# Editing an antibody against a DUF1878 protein

The target is a DUF1878 family protein from Bacillaceae. The site of interest spans two helical stretches and an adjoining loop, where charged and polar side chains sit among small nonpolar patches. The binder is an antibody Fv, made of a heavy and a light variable domain.

Target sequence: MSKLEEERLATLEYYIDLLVKQMDGTRFPWDYLIIRGKLSRRDVQSIYDTCEELSKEMEKQKAEGFVTFSPLLLQFRHALPPGLPWEETINALHSQGLYISLMDEFHKLIKKK

Starting design: VH: QVQLQESGPGLVKPSETLSLTCTVSGFSISSYDWHWVRQAPGKGLEWLGVIRHSGRIKYNTPFTSRLTISVDTSKNQFSLKLSSVTAADTAVYYCARMRPSSRLHWGQGTLVTVSS VL: EIVLTQSPDFQSVTPKEKVTITCRASQSEDIIFHWYQQKPDQSPKLLIKHASTLQSGIPSRFSGSGSGTDFTLTINSLEAEDAATYYCQQDYFGRLTFGQGTKLEIK

The predicted pose of the binder on its target:
Amino acid sequence: MSKLEEERLATLEYYIDLLVKQMDGTRFPWDYLIIRGKLSRRDVQSIYDTCEELSKEMEKQKAEGFVTFSPLLLQFRHALPPGLPWEETINALHSQGLYISLMDEFHKLIKKK
Amino acid sequence: QVQLQESGPGLVKPSETLSLTCTVSGFSISSYDWHWVRQAPGKGLEWLGVIRHSGRIKYNTPFTSRLTISVDTSKNQFSLKLSSVTAADTAVYYCARMRPSSRLHWGQGTLVTVSS
Amino acid sequence: EIVLTQSPDFQSVTPKEKVTITCRASQSEDIIFHWYQQKPDQSPKLLIKHASTLQSGIPSRFSGSGSGTDFTLTINSLEAEDAATYYCQQDYFGRLTFGQGTKLEIK
């Protein structure tokens, strides 16, 4: 990577830092969590892949007559990047309209505690 | 159809490095957790380590000084190197795939014998 | 480190009898738990996932139960093909542990 490219990246990171200070995290809480948690595209895609697999499994279990899904919540928690708060992640995904059916079931499990 | 195939030398001399490769077909390495597990003849299963879907690597504590797990995404392969081997490292070595913290899907296993 | 302790280590069993294998975990919080069967010269085969869910294709005579630290694999009417070694396995955020194994033989 050339010195010019390094300078451009540093400048872009500086602009991003300035923009993050102005962000309202309540409108897009998942995007905000990605930025604040410094999640990579690989991290984010891994979370989406997990949610897709768990959603498919949940629908299969519902068709088989299951009404509670504690193992799926535990699998979700195990799959998250280290240090990412799992309850906040569930809330952020749900608030931003991602994987709503799965997140609804996870919320039921949380409330039963 | 074989989706996980272990490969490497079947015989390794003491004090040398044991090297194995797991070739993955039908799945992207970055989408799953990938484990190495071994089993000495007549003994139980012993977990060696994992490369997680995040790219993070974890080793079983007794192996942290001798074990290296690596990945080559361009070849869809992950590898194990175990240095300074002894006869105690003779085992069947398995690679295994795991959907996020679900269950292991095992390869066929390959026997590695450590002998002069 | 989470330790799994299986009991018994070995059992010789008459066909059609009920077999119970137990596995105790040293920690109950946030572990994912499975049972595997392994026949000689074969890779382990999943029997029960998440402590109690029977894997597709596994005979209904196999069942699993338990939570917390105490887990049980049950074979309600032993068949000759069930002679194998059985392992419990836990997963704690990607770190795995296996029980020492339980070898079942047919009398």

Binder residues carry the prefix H: for the heavy chain or L: for the light chain, and target residues have no prefix. Numbering is sequential along each chain. Every structure and outcome here reflects a prediction model's view of the interface, not a lab measurement.

Each mutant is built on, and compared with, the current lead, meaning the best design so far. At first, that is the starting design.

## L:I31T

Per the model, binding drops sharply after L:I31T, and the edit is left behind. The original isoleucine, in CDR-L1, only grazes L74. With threonine there, the model cannot place the antibody reliably.

So faint a contact does not explain so large a loss. The more hydrophobic isoleucine may support the loop that presents its neighbors, L:D30 and L:I32, to the target.

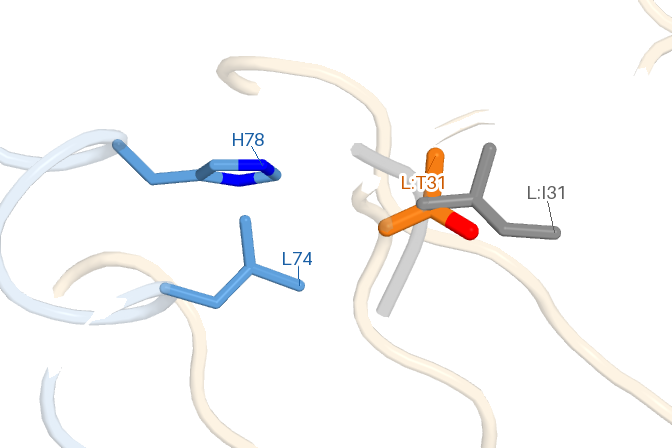
L:I31T is overlaid on the earlier design's pose near L74 and H78, with the old side chain in gray, the new one in orange and target residues in blue. Each close-up shows one of several predicted models, with close polar atoms joined by dashes; only those that persist from model to model count as bonds in the text.

## H:S30A and L:I31T

The predicted interaction suffers badly when H:S30A accompanies L:I31T, so the current lead stays. H:S30, in CDR-H1, brushes R42, much as L:I31 brushes L74, and the mutant has no dependable binding geometry. Since L:I31T causes a large loss alone, all we learn about the alanine is that it offers no rescue.

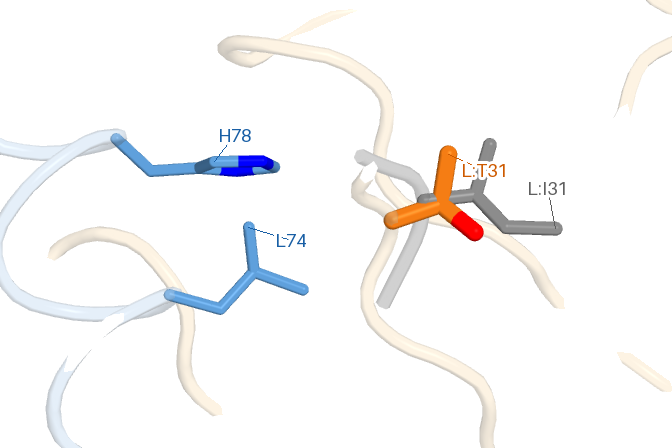
The L:I31T edit of this pair is shown on the earlier pose, beside L74 and H78.

## H:R52K and L:I31T

The mutant carrying H:R52K and L:I31T is expected to bind far less tightly than the current lead and is set aside. H:R52, in CDR-H2, donates a hydrogen bond to the backbone of H78. Lysine keeps the charge but has less reach and fewer ways to hydrogen bond. Whether that matters is unclear, because the mutant's placement is uncertain and L:I31T could account for the result.

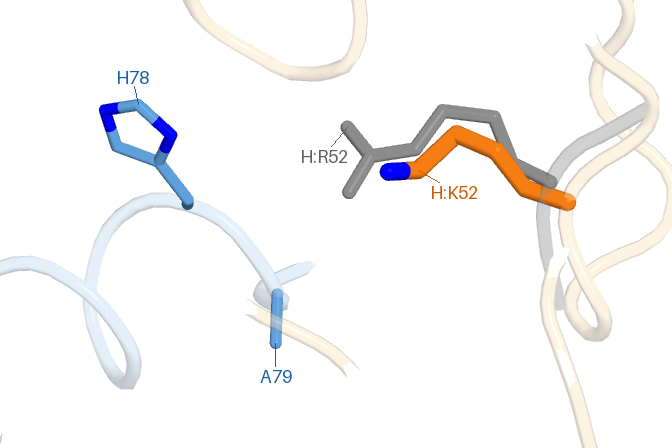
H:R52K is superimposed on the earlier pose, with H78 and A79.

## L:D30I

Relative to the current lead, L:D30I is predicted to bind far worse, and it is not kept. This CDR-L1 aspartate rests against L74, forms a salt bridge with R77 and makes a backbone hydrogen bond to H78. With isoleucine, no convincing complex emerges. A nonpolar side chain cannot pair with R77, so the lost charge is a likely cause.

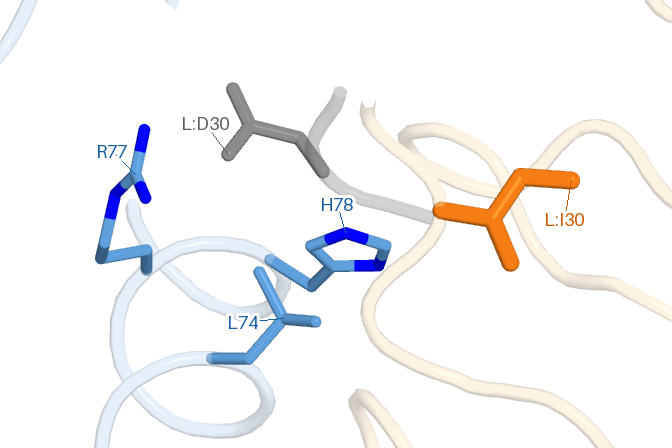
L:D30I is laid over the earlier pose, among L74, R77 and H78.

## H:R56F and L:H50S

With H:R56F and L:H50S in place, modelled engagement of the target is much poorer, and the current lead stands. Before the edits, H:R56 in CDR-H2 lies against P82, while L:H50 in CDR-L2 touches P71 and Q75 and hydrogen bonds to the latter. Afterward, the model settles on no reliable arrangement.

Phenylalanine removes a charge, and serine may be too short to reach Q75. Either or both could be responsible.

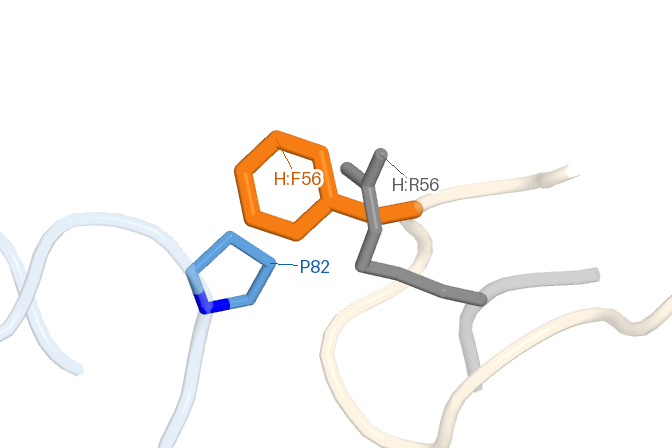
H:R56F is shown next to P82.

## H:H53S

H:H53S is a predicted improvement and becomes the current lead. The histidine, in CDR-H2, fits against S46 and A79 and hydrogen bonds to S46 and the A79 backbone, while its own backbone bonds to R42. Serine keeps the bonds to R42 and S46 and gives up the rest.

A design can therefore improve while losing contacts. Perhaps a small hydroxyl supplies the useful polar interaction without the cost of fitting a ring between the helices.

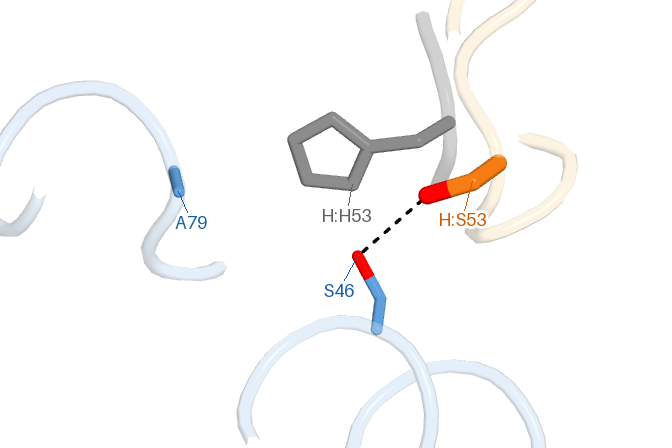
H:H53S is shown with S46 and A79.

## H:R103G and L:D91T

Computed binding rises steeply after H:R103G and L:D91T, and both join the current lead. Position H:103, in CDR-H3, has no lasting contact with the target before or after. Position L:91, in CDR-L3, only skims H78 as either residue.

The contacts change elsewhere. H:S101 loses a backbone hydrogen bond to Q75 and settles against E53, bonding through both backbone and side chain, while L:H50 lets go of P71. Glycine's flexibility might allow CDR-H3 to shift, or removing the aspartate might avoid burying a charge. Neither edit is tested alone, so the credit belongs to the pair.

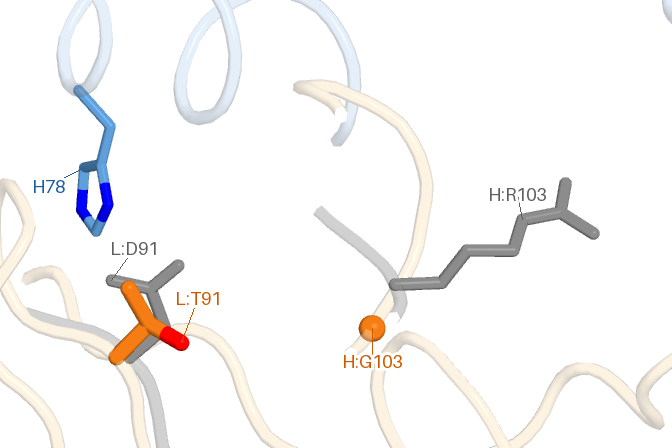
L:D91T and H:R103G are shown with H78.

## H:S31R and H:K58L

The modelled interaction benefits from H:S31R and H:K58L, and both are carried forward. Position H:31, in CDR-H1, has only a glancing contact with D49 as serine or arginine. Position H:58, in CDR-H2, makes no consistent contact in either form.

Nearby, H:R56 gains a contact with P81. An arginine near the acidic D49 may also help through longer-range attraction, but the contacts do not reveal which edit matters.

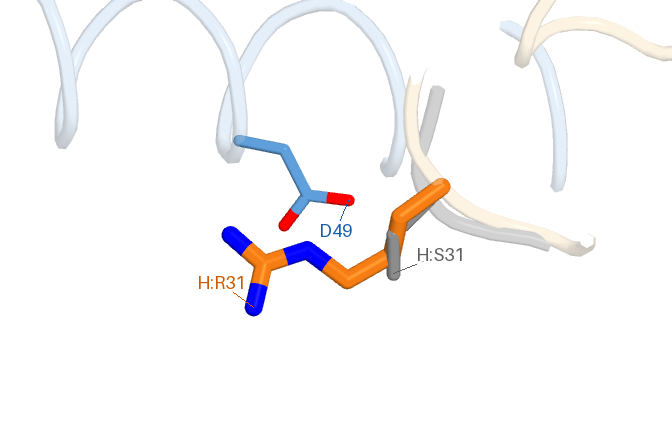
H:S31R is shown near D49.

## L:F93E

The L:F93E mutant is expected to bind less tightly than the current lead and is dropped. The phenylalanine, in CDR-L3, lies against R77 and H78. Glutamate preserves the backbone hydrogen bond to H78 but loses that packing, although L:Y92 now touches H78.

An acid near R77 might look attractive, yet no salt bridge appears. The broad aromatic surface seems more useful here than a negative charge.

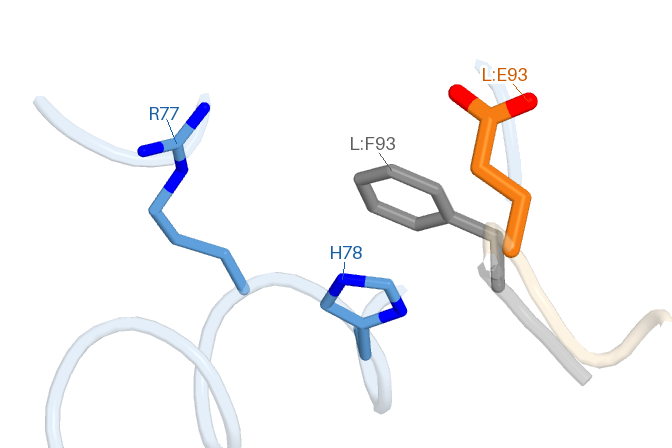
L:F93E is shown beside R77 and H78.

## H:P100V

Relative to the current lead, H:P100V is predicted to bind about the same, so proline stays. In CDR-H3, the proline contacts T50 and E53. Valine contacts T50 and L54 and adds a backbone hydrogen bond to Q75.

Around it, H:R31 gains a salt bridge with E53, H:S101 bonds to H78, and L:I32 reaches P71. However, H:S101 loses its hold on E53, and the gains and losses appear to cancel.

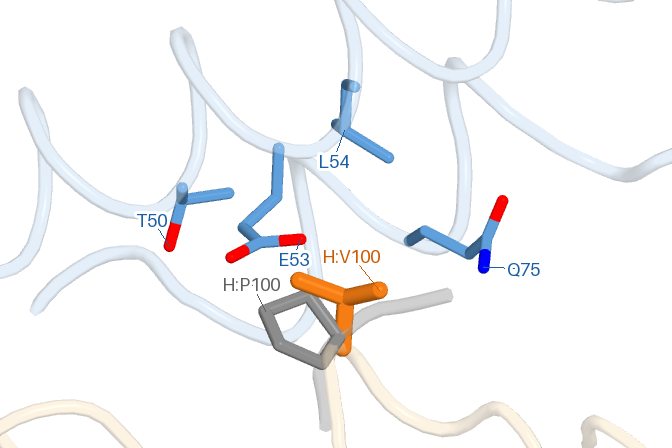
H:P100V is shown among T50, E53, L54 and Q75.

## H:R56M and L:D30Y

With H:R56M and L:D30Y in place, the model has the target engaged far more weakly, and neither edit is kept. In the current lead, H:R56 forms a salt bridge with D43 and lies along P81 and P82, while L:D30 pairs with R77 and contacts L74 and H78.

The mutant yields no trustworthy pose. Both replacements are neutral and cannot sustain those salt bridges. The result echoes L:D30I, though the blame cannot be divided.

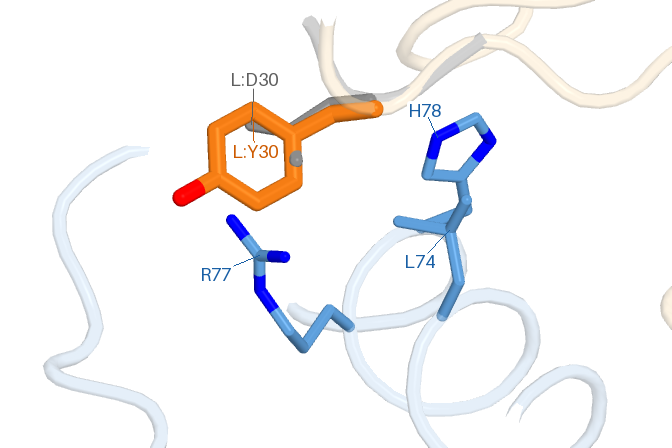
L:D30Y is overlaid on the earlier pose, with L74, R77 and H78.

## L:I32L

L:I32L brings essentially no change in predicted binding, and the current lead is retained. Leucine covers the same L74, Q75 and H78 surface as isoleucine, although L:F93 loses its backbone hydrogen bond to H78. This CDR-L1 position seems to tolerate different branching in a nonpolar side chain of the same size.

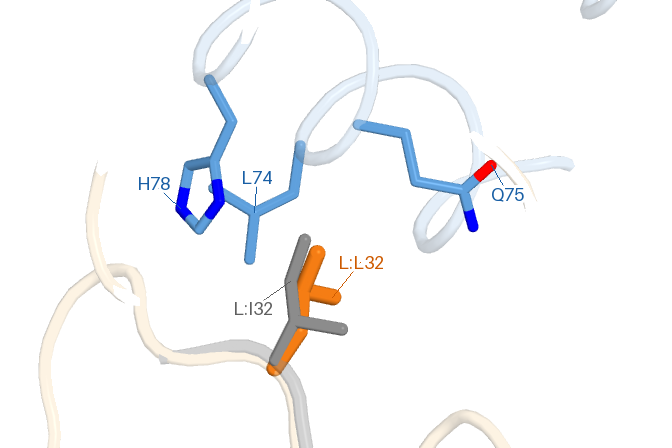
L:I32L is shown with L74, Q75 and H78.

## H:G55Y

Per the model, binding stays roughly level after H:G55Y, so glycine remains. Where this CDR-H2 glycine hardly reaches R42, tyrosine leans against it. H:R31 also gains a contact with D49 and a salt bridge with E52, while H:R56 loses P81. There appears to be room for a ring, but filling it brings no clear benefit.

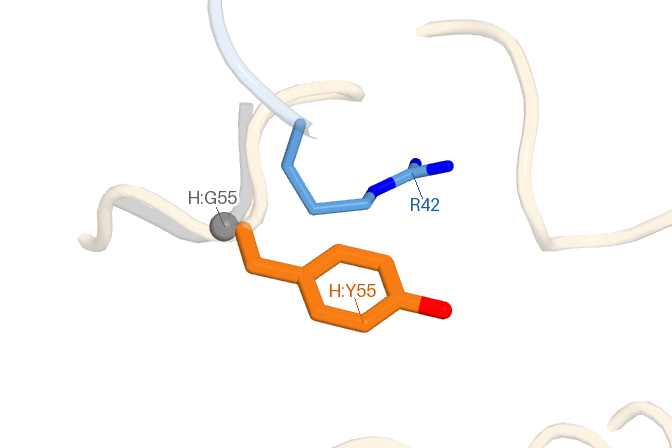
H:G55Y is shown next to R42.

## H:R56Q and H:R99M

The computed interaction suffers with H:R56Q and H:R99M, and the pair is not adopted. Glutamine at H:56 loses the D43 salt bridge and the P81 contact, retaining only a light touch on P82. Methionine at H:99, in CDR-H3, still lies against E53 but cannot pair with its charge. Together, they suggest that positive charge facing these acids is useful, without showing which arginine matters more.

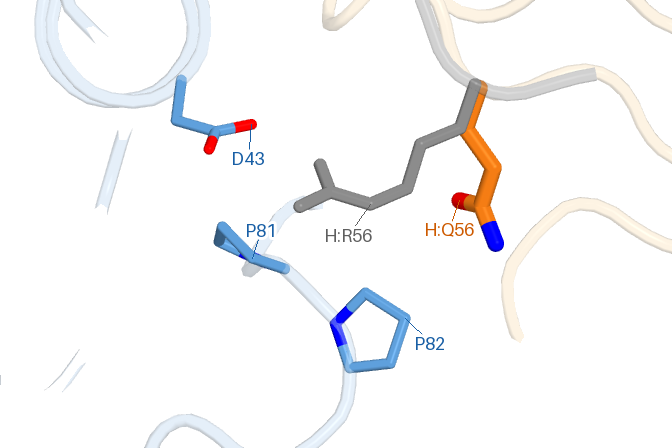
H:R56Q is shown with D43, P81 and P82.

## H:R99H and L:I32V

The mutant with H:R99H and L:I32V is expected to bind much less tightly, leaving the current lead in place. Histidine, shorter and mostly neutral, touches E53 without the salt bridge. Valine still meets L74, Q75 and H78.

CDR-H3 also rearranges its contacts: H:S101 loses its hydrogen bonds to E53, and H:P100 trades T50 for a backbone bond to Q75. New salt bridges from H:R31 to E52 and E53 do not compensate. A disrupted network around E53 is a plausible cause, though the smaller valine may contribute.

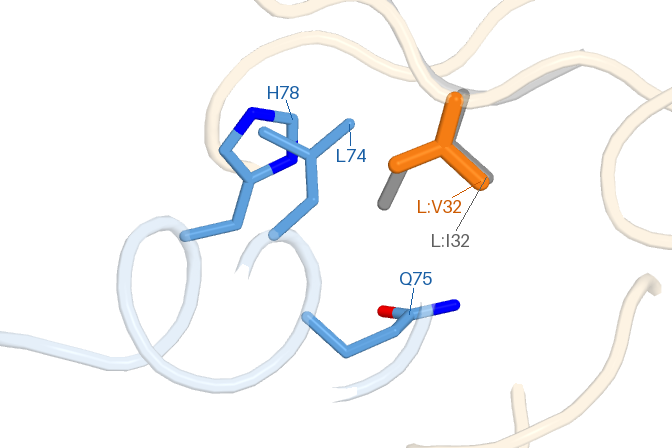
L:I32V is shown beside L74, Q75 and H78.

## The final design

The best design overall carries H:S31R, H:H53S, H:K58L, H:R103G and L:D91T. It is predicted to bind far better than the start, and its interface is modelled with confidence.

Final sequence: VH: QVQLQESGPGLVKPSETLSLTCTVSGFSISRYDWHWVRQAPGKGLEWLGVIRSSGRILYNTPFTSRLTISVDTSKNQFSLKLSSVTAADTAVYYCARMRPSSGLHWGQGTLVTVSS VL: EIVLTQSPDFQSVTPKEKVTITCRASQSEDIIFHWYQQKPDQSPKLLIKHASTLQSGIPSRFSGSGSGTDFTLTINSLEAEDAATYYCQQTYFGRLTFGQGTKLEIK

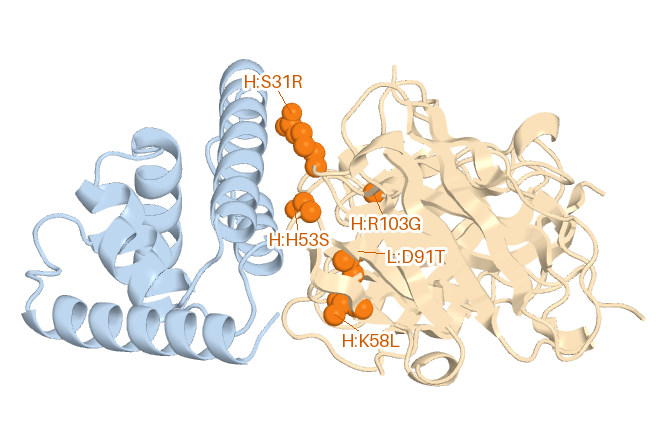
The whole final complex has the target in pale blue and the binder in pale orange, with side chains that differ from the start as orange spheres.

## What this target wants from a binder

On the heavy chain, the predictions favor positive charge opposite the target's acids, with H:R56 at D43 and H:R99 at E53. H:S101 adds hydrogen bonds to E53, and H:R52 bonds to the H78 backbone. Small, polar serine is preferred to histidine at H:53, while H:100 accepts proline or valine and H:55 accepts glycine or tyrosine. The pairs H:G103 with L:T91 and H:R31 with H:L58 are favored despite little direct contact.

On the light chain, the predictions favor aspartate at L:30 facing R77, isoleucine at L:31, isoleucine or leucine at L:32, and an aromatic ring at L:93 against R77 and H78. L:H50 supplies a hydrogen bond to Q75.

They argue against a nonpolar or aromatic replacement at L:30, threonine at L:31 and glutamate at L:93. Removing the charge at H:56 or H:99, or shortening L:H50, also looks risky, though that evidence comes only from combined edits.